# Reshaping a nanobody's interface with a thioredoxin domain

The target was a thioredoxin domain-containing protein from Betaproteobacteria.

Target sequence: MSRRQSLLWLAAGAAGLLSGCDRLSPGGQPATPSFKGIDITGADYARGFSLTDFNGQTRTLADFQGRVVMLYFGFVQCPDVCPTALTRAAAVMERLGPRAGDLQVVFVTVDPERDTPELLREYMAAFHPSFLALTGNAEQIAQTAKDFRAFYKKVPTGSSYTMDHTALSYLFDRQGRIRVALRHEQTADDYTADVLALLDAPVP

Starting nanobody, numbered sequentially along the chain: QVQLQESGGGLVQAGGSLRLSCAASGSISNVLLSTWYRQAPGKQREWVATMFRRGKLLYASSVEGRFTLSRDNAKNTVYLQMNSLKPEDTAVYYCNLIELEDSYWGQGTQVTVSS

Folding the sequences together gives this model.
């Protein structure tokens, strides 16, 4: 072996190793596409939930394995932001066409005192028949929001209250891993692009 | 672009009635949510009532039994009938219509309820 051939082998080996790294993130996760939203792959927050749906069933990300999950914190009496987010989610379902069954939209109430299971069922059904809402007691909701680093608070309105809250949509991949935080100002096209990117991502 | 025009506000004695109208410049048959909000001076905007696409009606507890939502698709108009008005109902009332990707707001109409 000549010293020149040894240098070529080292260069080829280094190039091969660099090419392999482009497909995997640290920690063995799939390579991240260029998302339209905020890429939060590998975040140590927003990693899961355990809450009760409007049928009384306890739900976790394990229940949705194989689907991309889009999670949004809101409440039924929310002015504009929540219904806009949910109409955008319905538009994403429409744009996915035959792939729509691979997306689960999940709405977590921040107002469990007023958002009864019956009310949440009716609210979700107004947007899409597949949409699921989750509730819990005040402590469970506070802990879930804290785990997501999402905020909410009651704001007096004179005769009642409204809620200020985080307006991000969180995308989990088909293995239940947190991947993307989509901003309220982004379009249904941006949301759809990121959902498709997660649906088309290789399984590790 | 859909434009909304609220009307029907004004000054009324306590116990009286007003009917607010929200006239749209285009069809409202595809609206997913029709909502009224109100804002009293120095307060945050307060939800009043929502009509869902499938016809379910929701009311704030402070107005339930006194206020009635309706709509007329032929006239492209959403209504809020307000009965048994109280001084606490004094506010600017806003109409909001939500379609698939669009949210439309009116400019507001003043309601003043004198004691």
């Amino acid at each position: 072996m000549s010293r020149r051939q040894s240098l070529l082998w080292l260069a080829a080996g280094a190039a091969g190793l660099l090419s392999g790294c482009d497909r995997l993130s640290p920690g063995g996760q799939p390579a991240t596409p260029s998302f339209k939203g905020i890429d939060i792959t590998g975040a140590d927050y927003a990693r899961g939930f355990s809450l009760t749906d409007f049928n009384g069933q306890t739900r976790t990300l394990a229940d949705f394995q194989g689907r991309v999950v889009m999670l949004y914190f809101g409440f039924v009496q929310c002015p504009d932001v929540c219904p806009t987010a949910l109409t955008r989610a319905a538009a994403v379902m429409e744009r996915l066409g035959p792939r729509a069954g691979d997306l689960q939209v999940v709405f977590v109430t921040v107002d469990p005192e007023r958002d009864t299971p019956e009310l949440l069922r009716e609210y979700m059904a107004a947007f899409h028949p597949s949409f699921l809402a989750l509730t819990g007691n005040a402590e469970q909701i506070a802990q879930t929001a804290k785990d997501f680093r999402a905020f909410y608070k009651k704001v007096p309105t004179g005769s009642s209250y409204t809620m200020d809250h985080t307006a991000l949509s969180y995308l989990f991949d088909r293995q239940g891993r947190i991947r993307v935080a989509l901003r309220h100002e982004q379009t249904a096209d941006d949301y759809t692009a990121d959902v498709l990117a997660l649906l088309d991502a290789p399984v590790p | 672009q859909v434009q909304l025009q609220e009307s029907g506000g004004g000054l009324v004695q306590a116990g009286g009635s007003l009917r607010l109208s929200c006239a749209a410049s285009g069809s409202i048959s595809n609206v997913l949510l029709s909502t009224w909000y109100r804002q009293a001076p120095g307060k945050q905007r307060e939800w009043v009532a929502t009509m869902f696409r499938r016809g379910k009606l929701l009311y704030a507890s402070s107005v339930e039994g006194r206020f009635t939502l309706s709509r007329d698709n032929a006239k492209n108009t959403v209504y809020l009938q307000m009965n048994s008005l109280k001084p606490e109902d004094t506010a600017v009332y806003y109409c909001n219509l939500i379609e698939l990707e669009d949210s439309y707001w009116g400019q507001g109409t003043q309601v003043t309820v004198s004691s």

All structures and binding outcomes described here were computed rather than measured.

## CDR1 and CDR3

The first step mutated binder leucine 33 to phenylalanine, after which the target was predicted to be bound less well. Leu33 had rested against target Pro83 and Phe127. A rigid ring may have been too bulky there, but the variant could not be placed reliably, so no contacts confirmed this. The starting sequence remained the working design, the base for each step until a variant surpassed it.

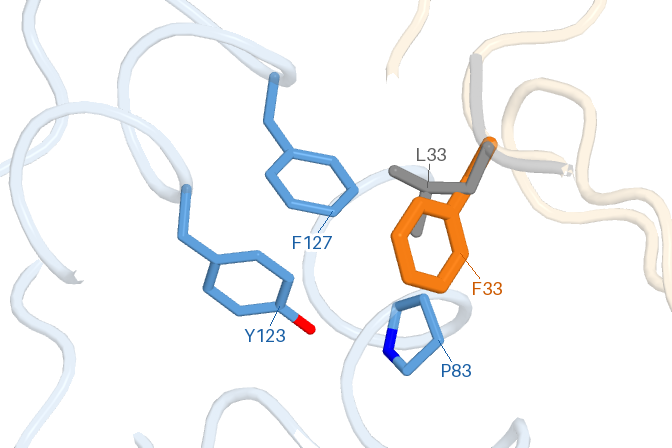
Leucine 33 (gray) to phenylalanine (orange), overlaid on the earlier pose, with target Pro83, Tyr123 and Phe127 in blue. Only one of the repeated predictions is pictured each time, with dashes for its possible hydrogen bonds; the text follows the consensus of the predictions, so the two can differ.

Mutating isoleucine 98 to tyrosine and serine 103 to tryptophan greatly weakened predicted affinity. Binder Ile98 had touched target Pro83 and Thr87, while Ser103 had hydrogen-bonded to target Asp80. No dependable pose emerged, so crowding by the two large rings was only a possible explanation.

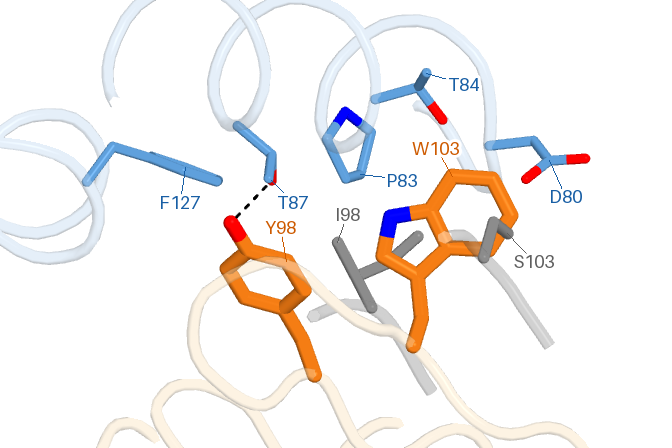
Isoleucine 98 to tyrosine and serine 103 to tryptophan, with target Asp80, Pro83 and Thr87.

For this binder, glutamate 101 to leucine hindered modelled binding. Glu101 had formed a salt bridge with target Arg95 and lain against target Ala91 and Ala188. Leucine cannot pair with a charge, which plausibly explained the loss, although the new pose was uncertain.

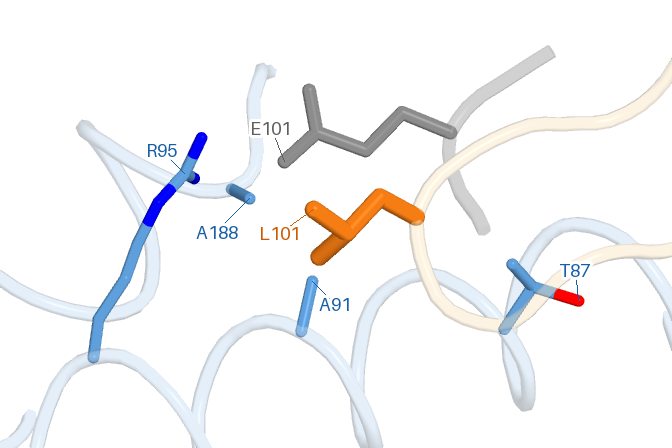
Glutamate 101 to leucine, with target Ala91, Arg95 and Ala188.

After leucine 100 to serine, the target was expected to be bound about as well as by the working design. Binder Leu100 had contacted target Ala90 and Ala91 and made a backbone hydrogen bond to target Thr87, which serine only grazed. The leucine's contacts apparently added little overall. The mutation was not kept.

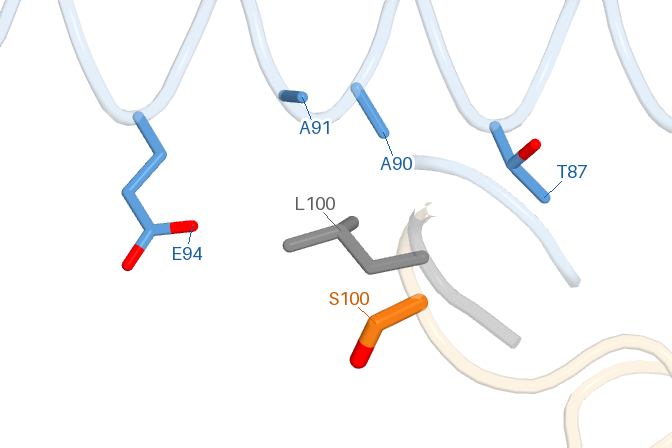
Leucine 100 to serine, with target Thr87, Ala90 and Ala91.

## CDR2 and the target helix around Glu122

Leucine 58 to tyrosine improved predicted affinity and entered the working design. Binder Leu58 had touched only target Leu119. Tyrosine kept that contact, reached target Glu122 and hydrogen-bonded to target Glu118, suggesting that a broad ring covered this helix better. Among other shifts, binder Leu32 moved from target Thr87 to Phe127, and binder Ser103 lost its hydrogen bond to target Asp80.

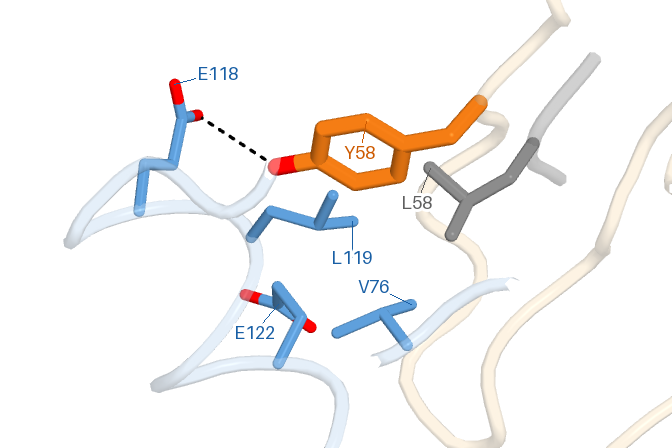
Leucine 58 to tyrosine, with target Glu118, Leu119 and Glu122.

In the new working design, tyrosine 58 to arginine hindered computed binding. Arginine formed a salt bridge with target Glu118 and still met Leu119, but no longer lay against Glu122. Binder Glu46 also lost a hydrogen bond to target Thr157. A complementary charge seemed insufficient to replace the ring, and Tyr58 stayed.

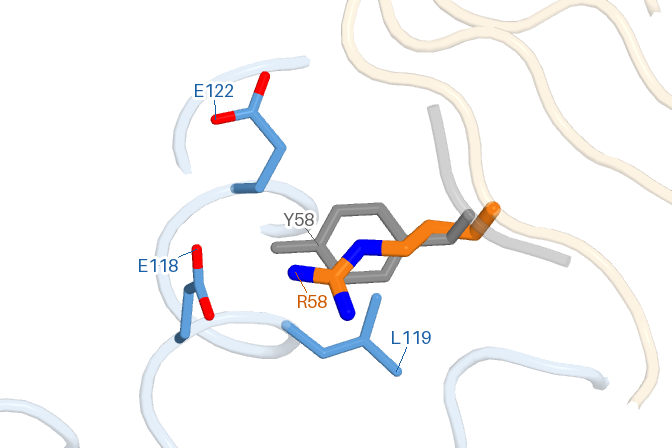
Tyrosine 58 to arginine, with target Glu118, Leu119 and Glu122.

## The three loops across the target's helices

Following leucine 32 to glycine and arginine 53 to tyrosine, the target was predicted to be bound less well. Binder Leu32 had leaned on target Phe127, whereas glycine, lacking a side chain, only brushed target Ala126. Binder Arg53 had touched that alanine and hydrogen-bonded to its backbone, while tyrosine found no lasting partner. Either loss could have mattered.

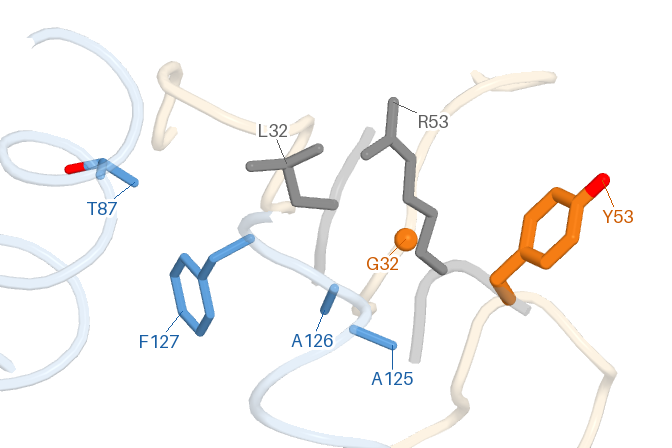
Leucine 32 to glycine and arginine 53 to tyrosine, with target Ala126 and Phe127.

Mutating phenylalanine 52 to asparagine and isoleucine 98 to asparagine sharply reduced predicted affinity. Binder Phe52 had nestled against target Leu119, Glu122 and Tyr123, and Ile98 against target Pro83. Small polar amides probably suited these largely nonpolar contacts poorly, but there was no trustworthy pose to show it.

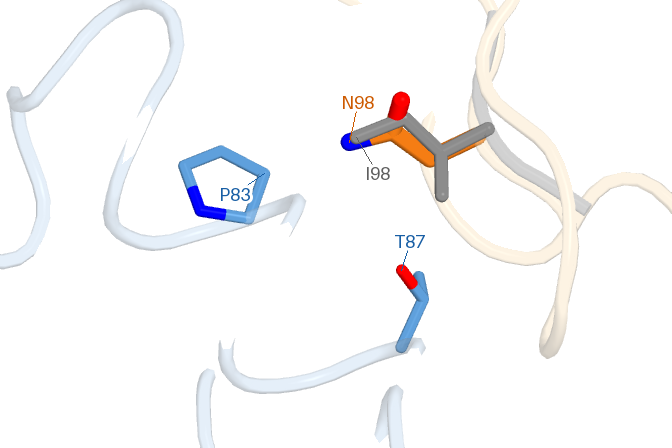
Isoleucine 98 to asparagine, overlaid on the earlier pose, with target Pro83 and Thr87.

For this binder, lysine 56 to glutamate severely hindered modelled binding. Lys56 had lain against target Glu122, and glutamate stayed there, bringing two negative charges together. Repulsion was the likely cause, though contacts elsewhere also slipped, including that of binder Leu33 with target Tyr123.

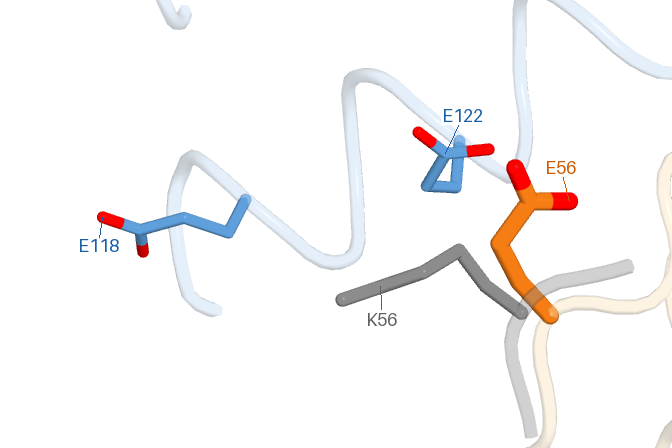
Lysine 56 to glutamate, with target Glu118 and Glu122.

After arginine 53 to glutamate and tyrosine 58 to methionine, the target was expected to be bound far more weakly. A glutamate side chain cannot donate the hydrogen bond that binder Arg53 had made to the backbone of target Ala126, and it held no steady contact. Methionine kept target Leu119 but lost Glu118 and Glu122. The two costs could not be separated.

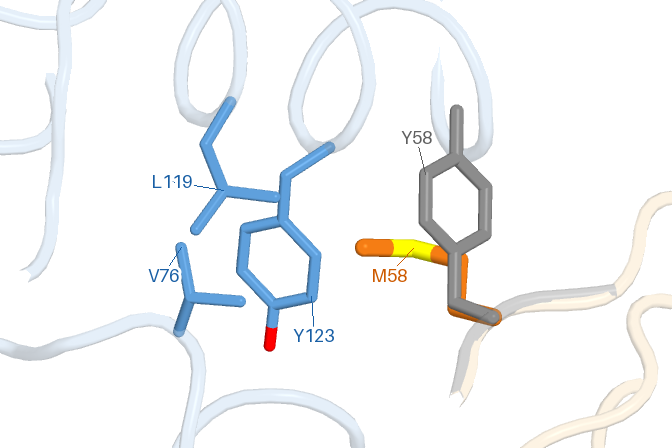
Tyrosine 58 to methionine, with the earlier binder overlaid on the new pose beside target Val76, Leu119 and Tyr123.

Leucine 32 to glutamate with glutamate 101 to leucine greatly weakened computed affinity. Binder residue 32 left target Phe127 for Ala126, placing a charge on a nonpolar patch, and binder Arg53 lost its hold on that alanine. Binder Leu101 touched target Ala90 and Glu94 but gave up the salt bridge to Arg95, consistent with the setback when this mutation was tried alone.

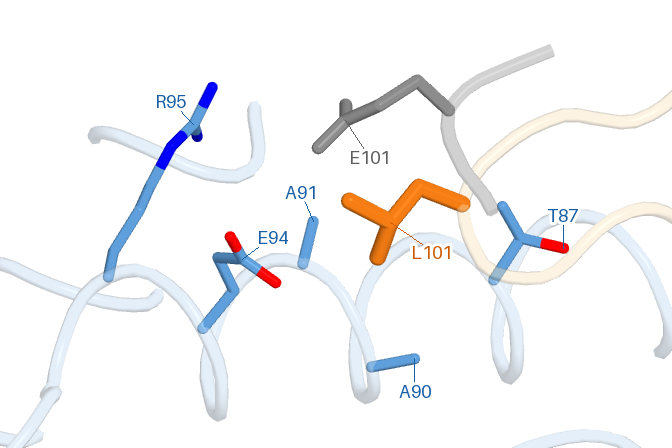
Glutamate 101 to leucine, with target Ala90, Glu94 and Arg95.

In this nanobody, phenylalanine 52 to aspartate with leucine 100 to arginine strongly hindered predicted binding. Phe52 had covered target Leu119, Glu122 and Tyr123, and Leu100 had touched target Ala90. The variant's placement was unresolved. Replacing a ring with an acid beside target Glu122 may have been costly, but the arginine could also have contributed.

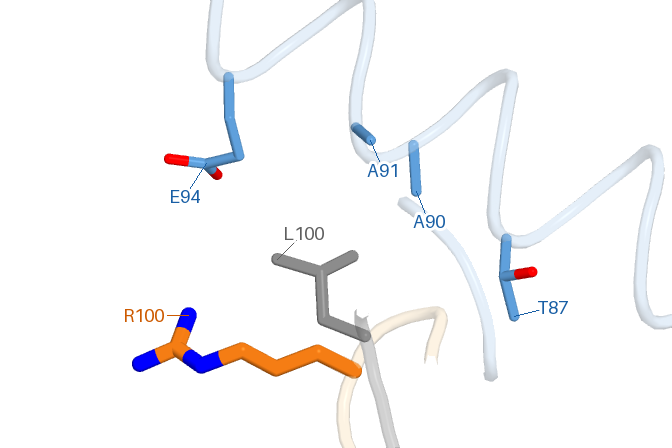
Leucine 100 to arginine, overlaid on the earlier pose, with target Thr87, Ala90, Ala91 and Glu94.

Following tyrosine 58 to phenylalanine and leucine 100 to glutamine, the target was predicted to be bound better, and both mutations joined the working design. Binder Phe58 lost the hydrogen bond to target Glu118 but lay against Glu118, Leu119 and Glu122. Binder Gln100 left target Ala90 and only skimmed Thr87. The tyrosine hydroxyl thus appeared dispensable, although the contacts did not reveal which mutation brought the gain.

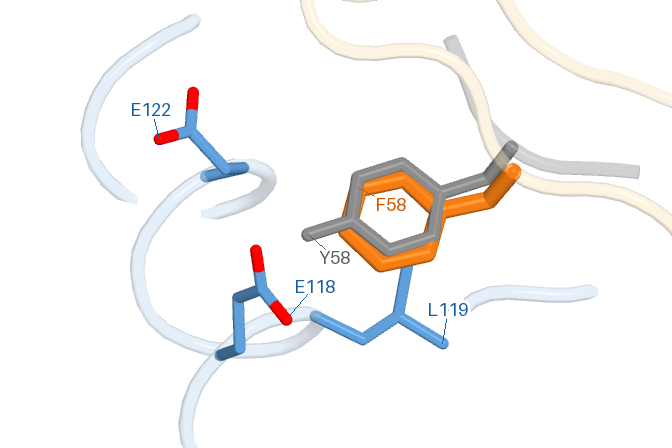
Tyrosine 58 to phenylalanine, with target Glu118, Leu119 and Glu122.

## The target surface between Thr87 and Phe127

Valine 31 to alanine with leucine 32 to tryptophan improved modelled affinity, and both were carried forward. Binder residue 31 had no stable target contact before or after. Leu32 had met only target Phe127, whereas tryptophan spanned Thr87, Ala90 and Phe127. Its large ring bridging two helices was the likelier source of the gain, though it was never tested alone.

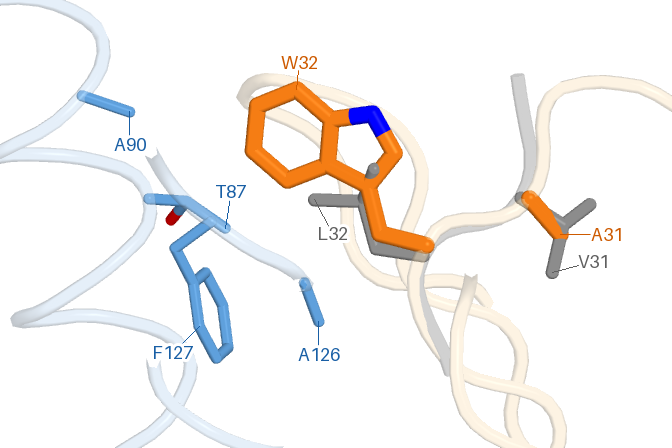
Leucine 32 to tryptophan and valine 31 to alanine, with target Thr87, Ala90 and Phe127.

For this binder, glutamate 99 to tyrosine with glutamine 100 to leucine greatly hindered predicted binding. Glu99 had made no lasting contact, and tyrosine scarcely reached target Thr87. Leu100 regained its backbone hydrogen bond to that threonine and its contacts with target Ala90 and Ala91. However, binder Phe52 slid from target Leu119 and Glu122 toward Ala126 and Phe127, and binder Arg53 lost its hydrogen bond. Disruption of CDR2 may have outweighed the local gains.

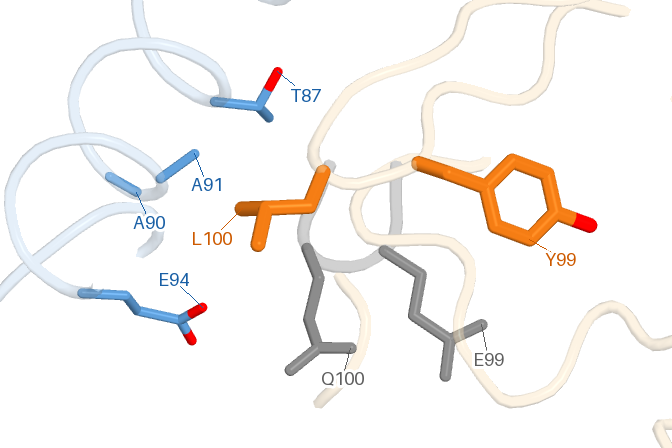
Glutamine 100 to leucine and glutamate 99 to tyrosine, with target Thr87, Ala90 and Ala91.

After leucine 33 to methionine and glutamine 100 to leucine, the target was expected to be bound much less well. Methionine kept binder Leu33's contacts with target Tyr123 and Phe127 and added Ala126, while binder residue 100 still only grazed target Thr87. Meanwhile, binder Trp32 lost target Phe127 and binder Arg53 lost target Ala126. The longer methionine may have displaced its neighbours, though a cost from Leu100 could not be excluded.

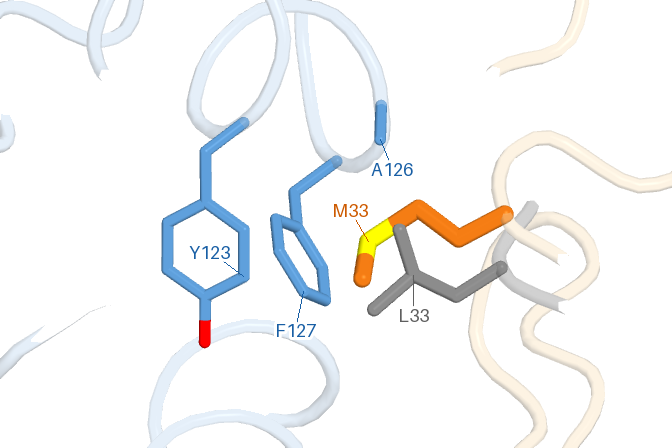
Leucine 33 to methionine, with target Tyr123, Ala126 and Phe127.

## CDR2 along target Glu118 to Ala126

Arginine 53 to tryptophan with phenylalanine 58 to lysine sharply lowered computed affinity. Binder Arg53 had bonded to the backbone of target Ala126, and Phe58 had covered target Glu118, Leu119 and Glu122. No reliable pose was available to explain the result, but it echoed earlier setbacks on removing that arginine or the ring at 58.

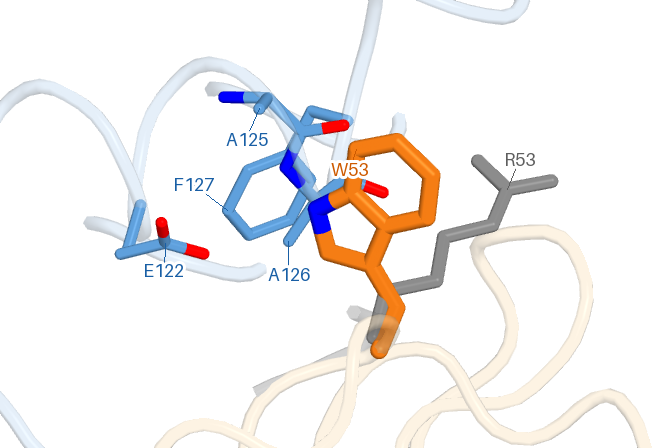
Arginine 53 to tryptophan, overlaid on the earlier pose, with target Glu122, Ala125, Ala126 and Phe127.

In this design, phenylalanine 52 to alanine with arginine 54 to aspartate severely hindered modelled binding. Binder Phe52 had contacted target Val76, Leu119, Glu122 and Tyr123, whereas alanine hardly reached target Ala126. Binder Arg54 had formed a salt bridge with target Glu122 and touched Ala125, and aspartate kept neither interaction. The whole pose shifted, plausibly because packing and charge pairing were lost together.

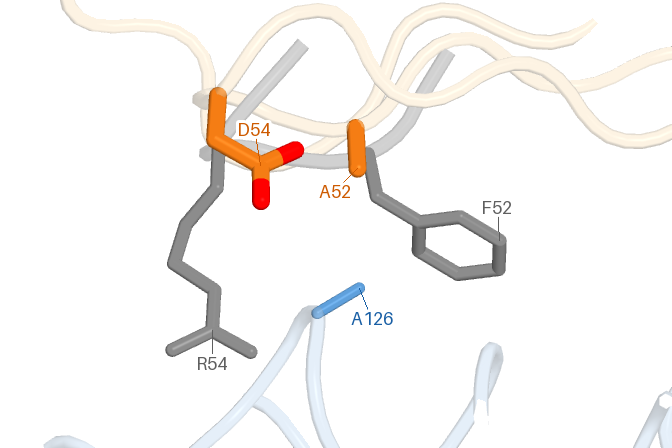
Phenylalanine 52 to alanine and arginine 54 to aspartate, with the earlier binder overlaid on the new pose beside target Ala126.

## The whole interface

The best design carried valine 31 to alanine, leucine 32 to tryptophan, leucine 58 to phenylalanine and leucine 100 to glutamine. It was predicted to bind far better than the starting nanobody, and its interface was modelled with confidence.

Its sequence: QVQLQESGGGLVQAGGSLRLSCAASGSISNAWLSTWYRQAPGKQREWVATMFRRGKLFYASSVEGRFTLSRDNAKNTVYLQMNSLKPEDTAVYYCNLIEQEDSYWGQGTQVTVSS

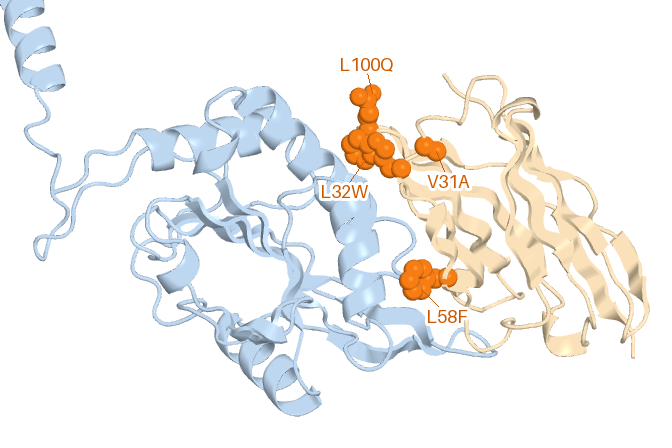
The final complex, with the target pale blue, the binder pale orange and the side chains that differ from the start as orange spheres.

The predictions favored a binder that laid aromatic rings on the target's helices: phenylalanine at 52, phenylalanine or tyrosine at 58, and probably tryptophan at 32. Leucine at 33 and isoleucine at 98 supplied compact nonpolar contacts beside them. Binder framework residues, including Tyr37, Glu46 and Trp47, met the target's loops but were never varied.

The favored designs also matched the target's polar groups. Binder Arg54 and Lys56 paired with target Glu122 and Glu118, binder Arg53 bonded to the backbone of target Ala126, and binder Glu101 paired with target Arg95. Binder position 100 tolerated a neutral polar side chain with little contact.

The predictions argued against acids in CDR2, most directly at 56, and against phenylalanine at 33, arginine in place of the ring at 58, or leucine at 101. On the weaker evidence of paired mutations, they also disfavored replacing Phe52, Arg53 or Ile98, or adding local contacts at the expense of CDR2's hold on its target helix.